# Design review: a minibinder for bacterial 7,8-dihydroneopterin aldolase

The starting design is an 88-residue helical minibinder, modelled with its first two helices lying against bacterial 7,8-dihydroneopterin aldolase.

Target sequence: MDRIHVTGMRFYGYHGVFAEETKLGQRFNVDLSIGLALAEAGRTDDLTKSVNYAELYEATKRVVEGEPLQLVEALADRIAKAVFALDERIQEASIKVIKPDPPIAGHYEHVAVEINRLRGDYA

Starting binder sequence: GLPEWMVDDLEWGADNVKRMKEADIKELKEYKEAIEKLKQYVEEAEEAEEEEDESLEERLKLWFKRRILELLIKKAEELLKKRKKEEQ

Backbone model:
Amino acid sequence: MDRIHVTGMRFYGYHGVFAEETKLGQRFNVDLSIGLALAEAGRTDDLTKSVNYAELYEATKRVVEGEPLQLVEALADRIAKAVFALDERIQEASIKVIKPDPPIAGHYEHVAVEINRLRGDYA
Amino acid sequence: GLPEWMVDDLEWGADNVKRMKEADIKELKEYKEAIEKLKQYVEEAEEAEEEEDESLEERLKLWFKRRILELLIKKAEELLKKRKKEEQ
């Protein structure tokens, strides 16, 4: 299936359970990939036959910068719901939420959750 | 330009200064406590990296984060002193 990618989106949010997260906030990076048919948009050069990546960005931004959540799994799920609500033609969504600098001891570059959803998962 | 992680840390620091300036005494105490706890985690990570011979970049990231946290603590202390003086 054809896909639109919006990668490297960077936001600031207060999601988490520790005071270091909920009071101070931290960076959240999001990679988004949506599956939809793009052949008609490509043939016709018609913006209305595709999904505007600016709308994908703004929908993601509203979720990440909105109500604080405890789990990045919930954050990713809320992004998926918002994305499917943008356009009925979107059939698949993959969302990766990254905490580049989590307040956890360890030797790793970041922590992340990736979810994969079908439109039918929210029917 | 600057590495992305450095820009992120600077923006994080600036946002927290802005929020502390709007905070009351109770909130400032909570901010200071959260900052001090995060600084402790970063210091523990710095010690572990010295023993584990980690990459120069990882050591720099932790050092830079610690420096920002130190500045935030100083700012929180300044604001607490100012707020307490205004109550008198």
């Amino acid at each position: 299936m054809d896909r639109i990618h919006v990668t490297g989106m960077r936001f600031y949010g207060y999601h988490g359970v520790f005071a270091e997260e909920t009071k101070l906030g931290q960076r959240f990076n999001v990679d988004l990939s949506i599956g939809l048919a793009l052949a008609e948009a490509g043939r016709t050069d018609d913006l209305t036959k595709s999904v505007n990546y600016a709308e994908l960005y703004e929908a993601t931004k509203r979720v990440v910068e909105g109500e604080p959540l405890q789990l990045v799994e919930a954050l990713a799920d809320r992004i998926a719901k918002a994305v499917f609500a943008l356009d009925e033609r979107i059939q698949e969504a993959s969302i990766k939420v990254i905490k580049p600098d989590p307040p956890i001891a360890g030797h790793y570059e970041h922590v992340a959750v990736e979810i994969n959803r079908l439109r039918g998962d929210y029917a | 330009g600057l590495p992305e992680w450095m820009v992120d840390d600077l923006e994080w620091g600036a946002d927290n200064v802005k929020r502390m300036k709007e905070a009351d005494i109770k909130e400032l105490k909570e901010y200071k406590e959260a900052i001090e706890k995060l600084k402790q985690y970063v210091e523990e990570a710095e010690e572990a990296e010295e023993e584990e011979d980690e990459s120069l970049e990882e050591r720099l990231k932790l050092w830079f984060k610690r420096r920002i946290l130190e500045l935030l603590i100083k700012k929180a202390e300044e604001l607490l002193k100012k707020r307490k003086k205004e109550e008198q």

Helix 1 of the binder sets acidic side chains against target R10 and R27, then passes target Y12, Y14 and L24. Helix 2 covers target E20, K23, L24 and P103, and its far end and the following loop reach target H107. All structures and binding outcomes here are computed, and none is measured in the lab. Every change is to the binder and is made on the best design so far.

## 1. W12D

The predicted affinity of the W12D variant comes out behind that of the starting design. Binder W12 packs against target Y12 and L24 and hydrogen-bonds to the backbone of L24 and G25. With aspartate, no reliable pose emerges, suggesting that this version of the binder depends on the large ring. The change is dropped.

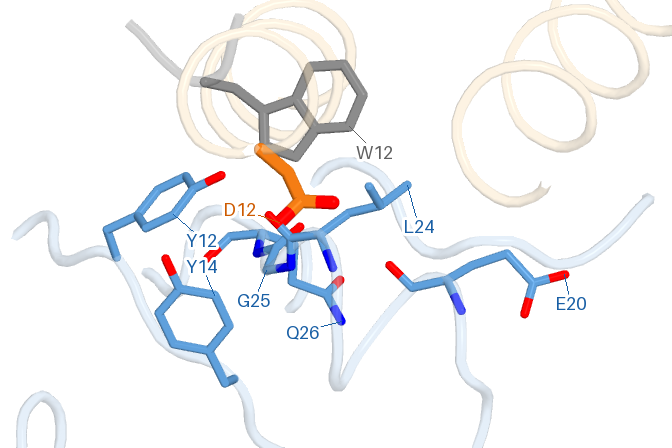
W12D, overlaid on the earlier pose near target Y12, L24 and G25, with the old side chain gray, the new one orange and target residues blue. In every panel, a dashed line is a polar contact in that particular model; the text counts only contacts that most of the models share.

## 2. A34I

With A34I, predicted binding deteriorates. Binder A34, on helix 2, rests against target L24. Isoleucine is also hydrophobic, but its branched bulk may not fit the gap, and the variant's placement becomes uncertain. Alanine stays.

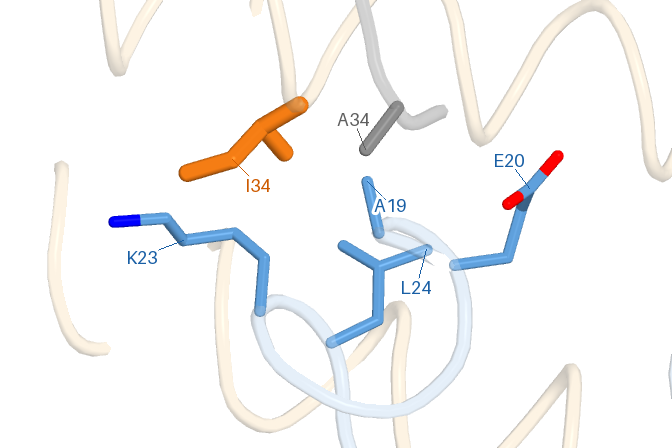
A34I, overlaid on the earlier pose near target E20, K23 and L24.

## 3. D8N and E11N

Modelled engagement with the target likely fades with D8N and E11N together. On helix 1, D8 forms salt bridges with target R10 and R27, and E11 with R27. The doubly neutralized variant has no dependable pose. Lost charge pairing is a plausible cause, though neither change can be blamed alone. Both are dropped.

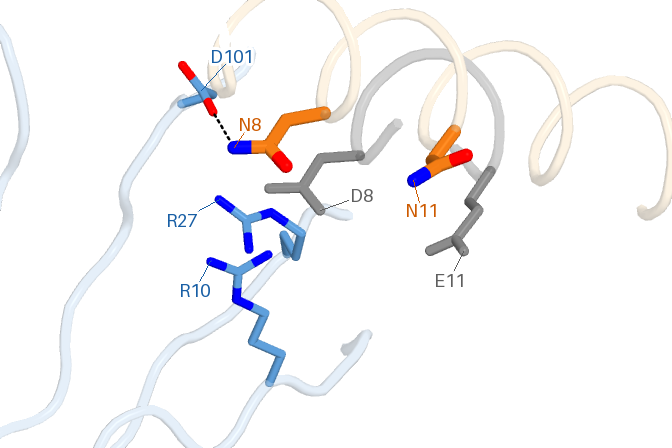
D8N and E11N near target R10, R27 and D101.

## 4. R19Y

The R19Y substitution reduces predicted affinity. Binder R19, on helix 1, lies against target Y14 and hydrogen-bonds to it. A rigid tyrosine may be unable to match arginine's flexible reach, and the complex is no longer modelled convincingly. Arginine stays.

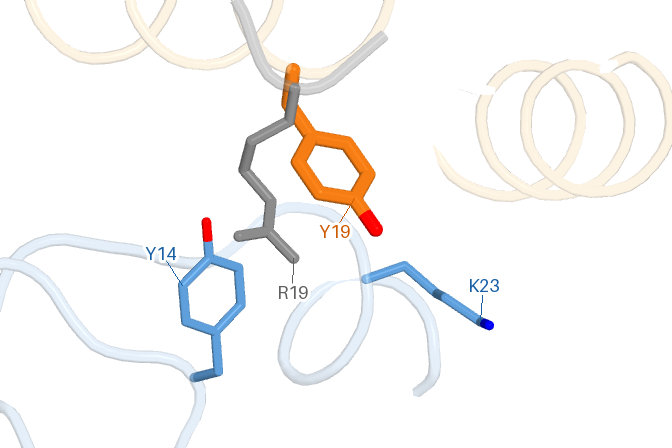
R19Y near target Y14 and K23.

## 5. D15R

With D15R, computed binding improves over the best design so far. On helix 1, D15 packs against target Y12 and hydrogen-bonds to Y14. Arginine keeps the packing, loses the hydrogen bond and brings a like charge near target R27. These contacts do not explain the gain, although arginine often lies well against aromatic rings. D15R is carried forward.

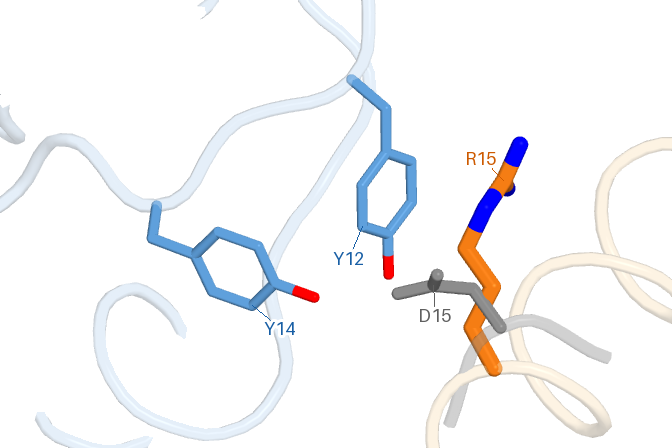
D15R beside target Y12 and Y14.

## 6. A45Q

In the prediction, A45Q behaves about like the best design so far. Binder A45, on helix 2, has no lasting target contact, while glutamine hydrogen-bonds to the backbone of target G106. Elsewhere, a hydrogen bond to target Y12 passes from binder W12 to the D8 backbone. The new bonds bring no evident net benefit, and alanine stays.

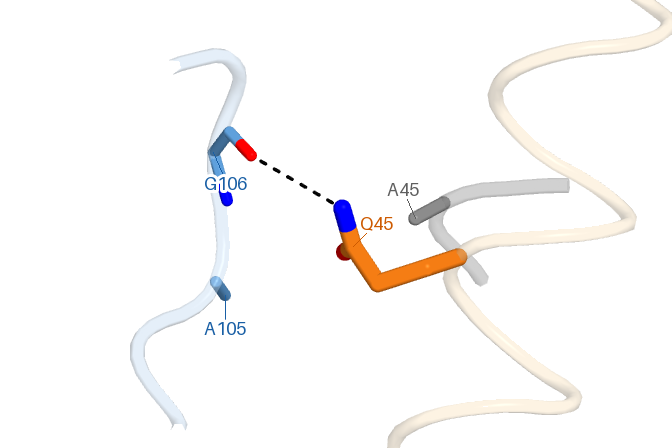
A45Q beside target A105 and G106.

## 7. I35E

The expected affinity of I35E falls far behind that of the best design so far. Binder I35, on helix 2, packs against target L24, and glutamate leaves the pose unresolved. Burying a carboxylate against leucine probably costs hydration with no polar partner in return. The change is dropped.

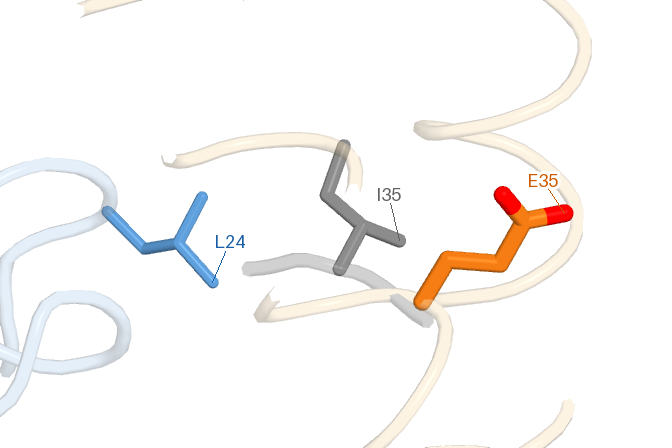
I35E, overlaid on the earlier pose beside target L24.

## 8. Y31E

For Y31E, the prediction is that binding deteriorates sharply. Binder Y31, on helix 2, covers target K23 and L24 and hydrogen-bonds to the K23 backbone. Glutamate could in principle pair with the lysine, yet no credible pose results, suggesting that nonpolar cover matters more. The change is rejected.

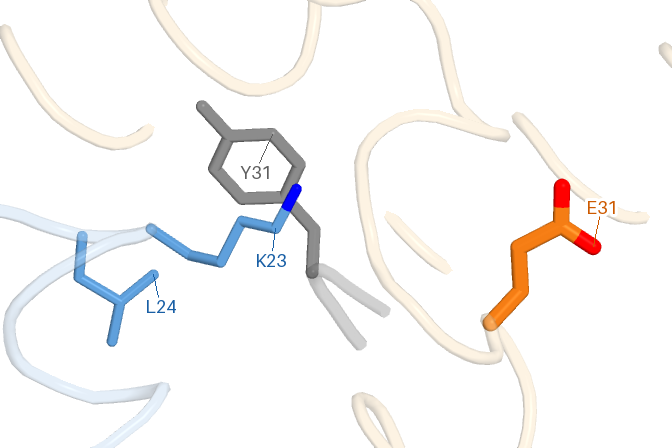
Y31E, overlaid on the earlier pose beside target K23 and L24.

## 9. N16D

The N16D variant's modelled engagement likely fades, and by a wide margin. Binder N16, on helix 1, touches target L24 and hydrogen-bonds to its backbone. Aspartate has nearly the same shape but gives no settled pose, which points to its charge being unwelcome beside the leucine. It is not kept.

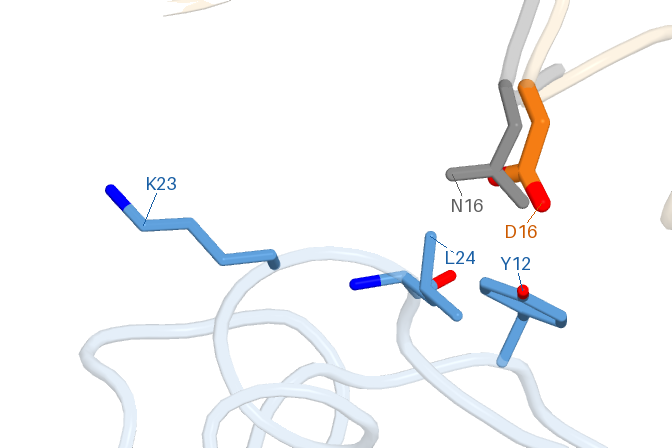
N16D near target Y12, K23 and L24.

## 10. D8N

The D8N substitution alone is roughly neutral for predicted affinity. Binder N8 still packs against target R27 but gives up the salt bridges to R10 and R27, so this charge appears dispensable while E11 remains. That does not convict E11N in variant 3, which also lacked R15. Aspartate stays.

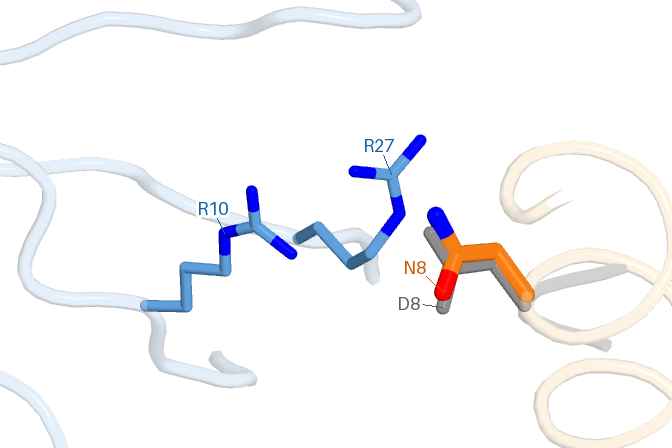
D8N beside target R10 and R27.

## 11. N16V and Y31F

With N16V and Y31F, computed binding improves over the best design so far. Binder V16 keeps the packing against target L24, while F31 only grazes K23 and L24. Both positions lose their hydrogen bonds to the target backbone, and binder R19 gains one to the K23 backbone. Less polar surroundings may suit L24, but the credit cannot be divided. Both changes are carried forward.

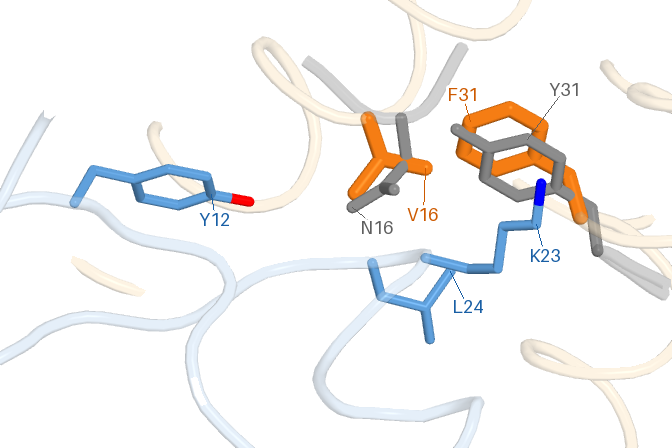
N16V and Y31F near target Y12, K23 and L24.

## 12. F31R

The F31R variant is modelled as a weaker binder. Like phenylalanine, arginine only brushes target K23 and L24, but binder E11 loses its salt bridge to target R27, and binder R19 its bond to the K23 backbone. With both charges now faring poorly at position 31, an uncharged ring seems preferred. Phenylalanine stays.

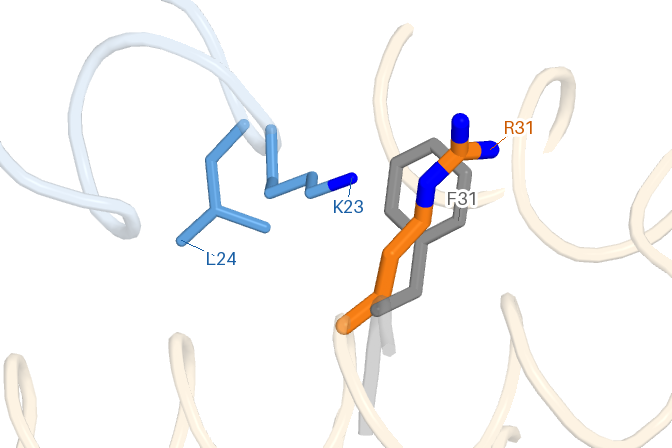
F31R beside target K23 and L24.

## 13. E70R

The predicted affinity of E70R comes out about even with the best design so far. Neither side chain at this helix 3 position holds a contact with the target, which probably explains why reversing the charge matters little. The change is not kept.

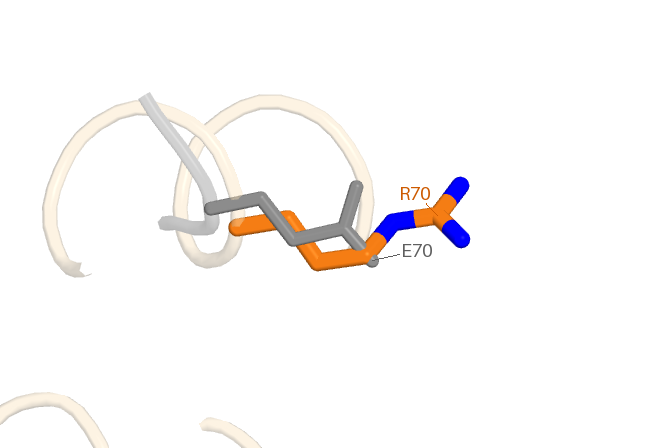
E70R, with no target residue close enough to be drawn.

## 14. W12D

This time, with W12D, predicted binding improves. Binder W12 packs against target Y12 and L24 and hydrogen-bonds to Y12 and the G25 backbone. Aspartate instead packs against Y12 and R27 and forms a salt bridge with R27. Since variant 1, the binder has acquired R15, V16 and F31, which may hold the interface well enough to let the ring give way to a charge pair. W12D is carried forward.

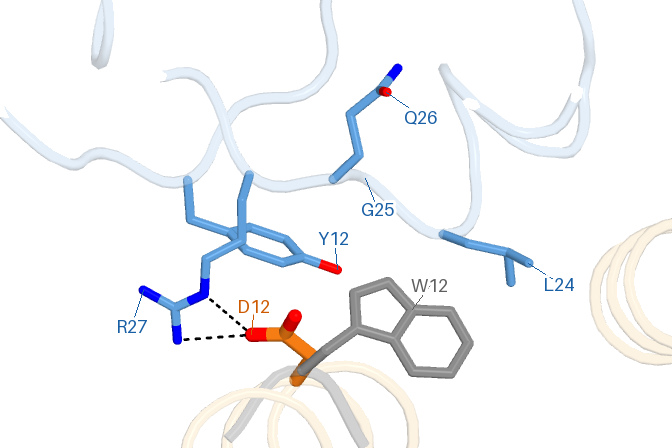
W12D near target Y12, L24, G25 and R27.

## 15. A48M

The A48M variant's modelled engagement likely remains steady. Binder A48, late in helix 2, touches target H107. Methionine also reaches G106, and the backbones of binder M48 and E49 hydrogen-bond to H107. These extra contacts yield no clear advantage, and alanine stays.

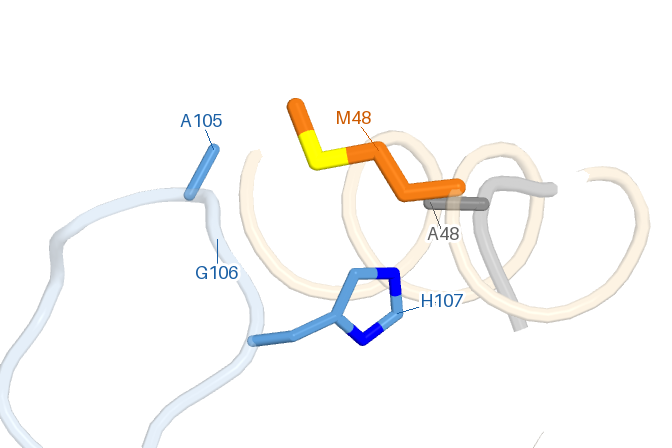
A48M beside target A105, G106 and H107.

## 16. E54V

The E54V substitution enhances predicted affinity. Binder E54, in the loop after helix 2, has no persistent target contact, whereas valine packs against target H107, plausibly offering the ring a nonpolar surface. Binder E44 also meets target A105, and the A45 backbone bonds to H107, while binder E30 and A48 lose their packing against target K23 and H107, respectively. E54V is carried forward.

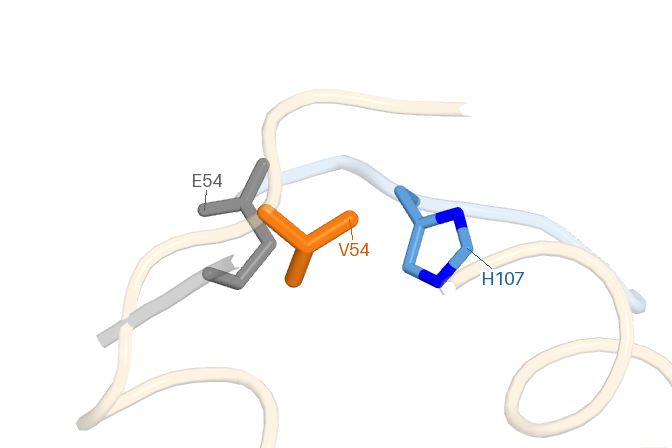
E54V beside target H107.

## 17. A45F

With A45F, computed binding drops far below the best design so far. Binder A45 now sits against target G106, its backbone bonded to H107. Phenylalanine yields no trustworthy pose. Flexible glutamine was tolerated in an earlier background, so a rigid ring may simply crowd this target loop. Alanine stays.

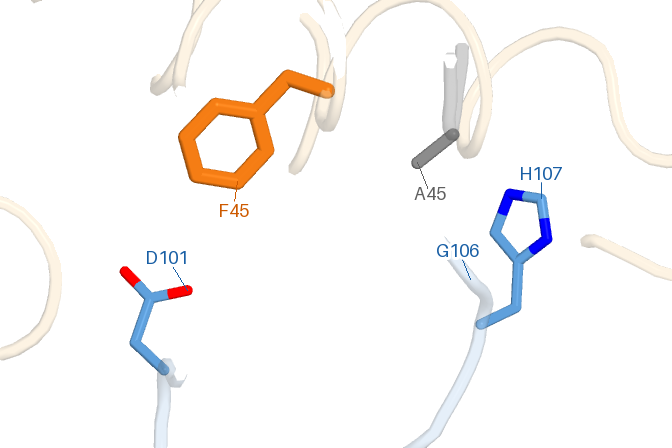
A45F, overlaid on the earlier pose near target D101, G106 and H107.

## 18. D12W

The D12W reversion behaves as a poorer binder in the prediction. Tryptophan recovers its contacts with target Y12, L24 and G25, but the salt bridge to target R27 disappears, as does binder D8's packing against R27. This supports the reading that the charge pair is worth more in the current background. Aspartate stays.

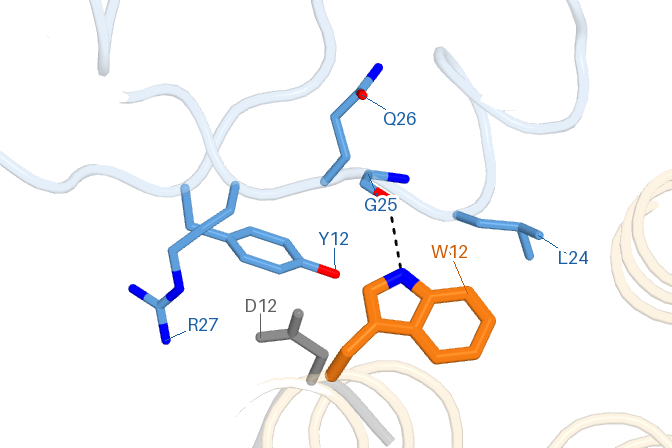
D12W near target Y12, L24, G25 and R27.

## 19. L62D

The expected affinity of L62D comes out ahead of the best design so far. Binder L62, on helix 3, scarcely reaches target H107, while aspartate hydrogen-bonds to it, probably a better match for the ring's nitrogens. Binder D9 gains a salt bridge to target R27 as E11 loses its own, and the A45 backbone lets go of H107. L62D is kept.

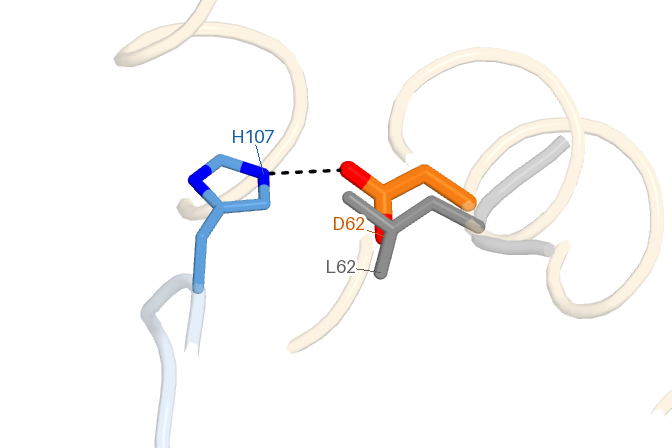
L62D beside target H107.

## The final design and what the target wants

The best design overall carries W12D, D15R, N16V, Y31F, E54V and L62D. It is predicted to bind far better than the starting design, with a confidently modelled interface.

Final binder sequence: GLPEWMVDDLEDGARVVKRMKEADIKELKEFKEAIEKLKQYVEEAEEAEEEEDVSLEERLKDWFKRRILELLIKKAEELLKKRKKEEQ

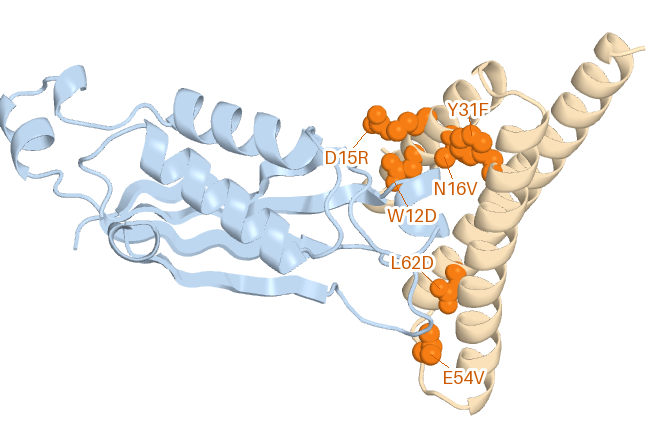
The final complex, with the target pale blue, the binder pale orange and the side chains that differ from the start as orange spheres.

The predictions favor uncharged surroundings for target L24: binder F31, a small A34, I35 and L38, with V16 supported only alongside F31. Avoid the acids tried at binder positions 16, 31 and 35, arginine at 31 and isoleucine at 34.

Target R10 and R27 call for an acidic stretch of helix 1, supplied by binder E4, D8, D9 and D12. The charge at position 8 could be spared, but removing those at 8 and 11 together fared poorly. Aspartate at 12 is favored only in the later background, with R15, V16 and F31 present. Arginine suits binder positions 15 and 19, against target Y12 and Y14.

At target H107, the predictions favor nonpolar packing from binder V54 and a hydrogen-bonding partner in D62. Avoid a bulky ring at binder position 45, and expect little from extra contacts alone, since neither Q45 nor M48 improves predicted binding.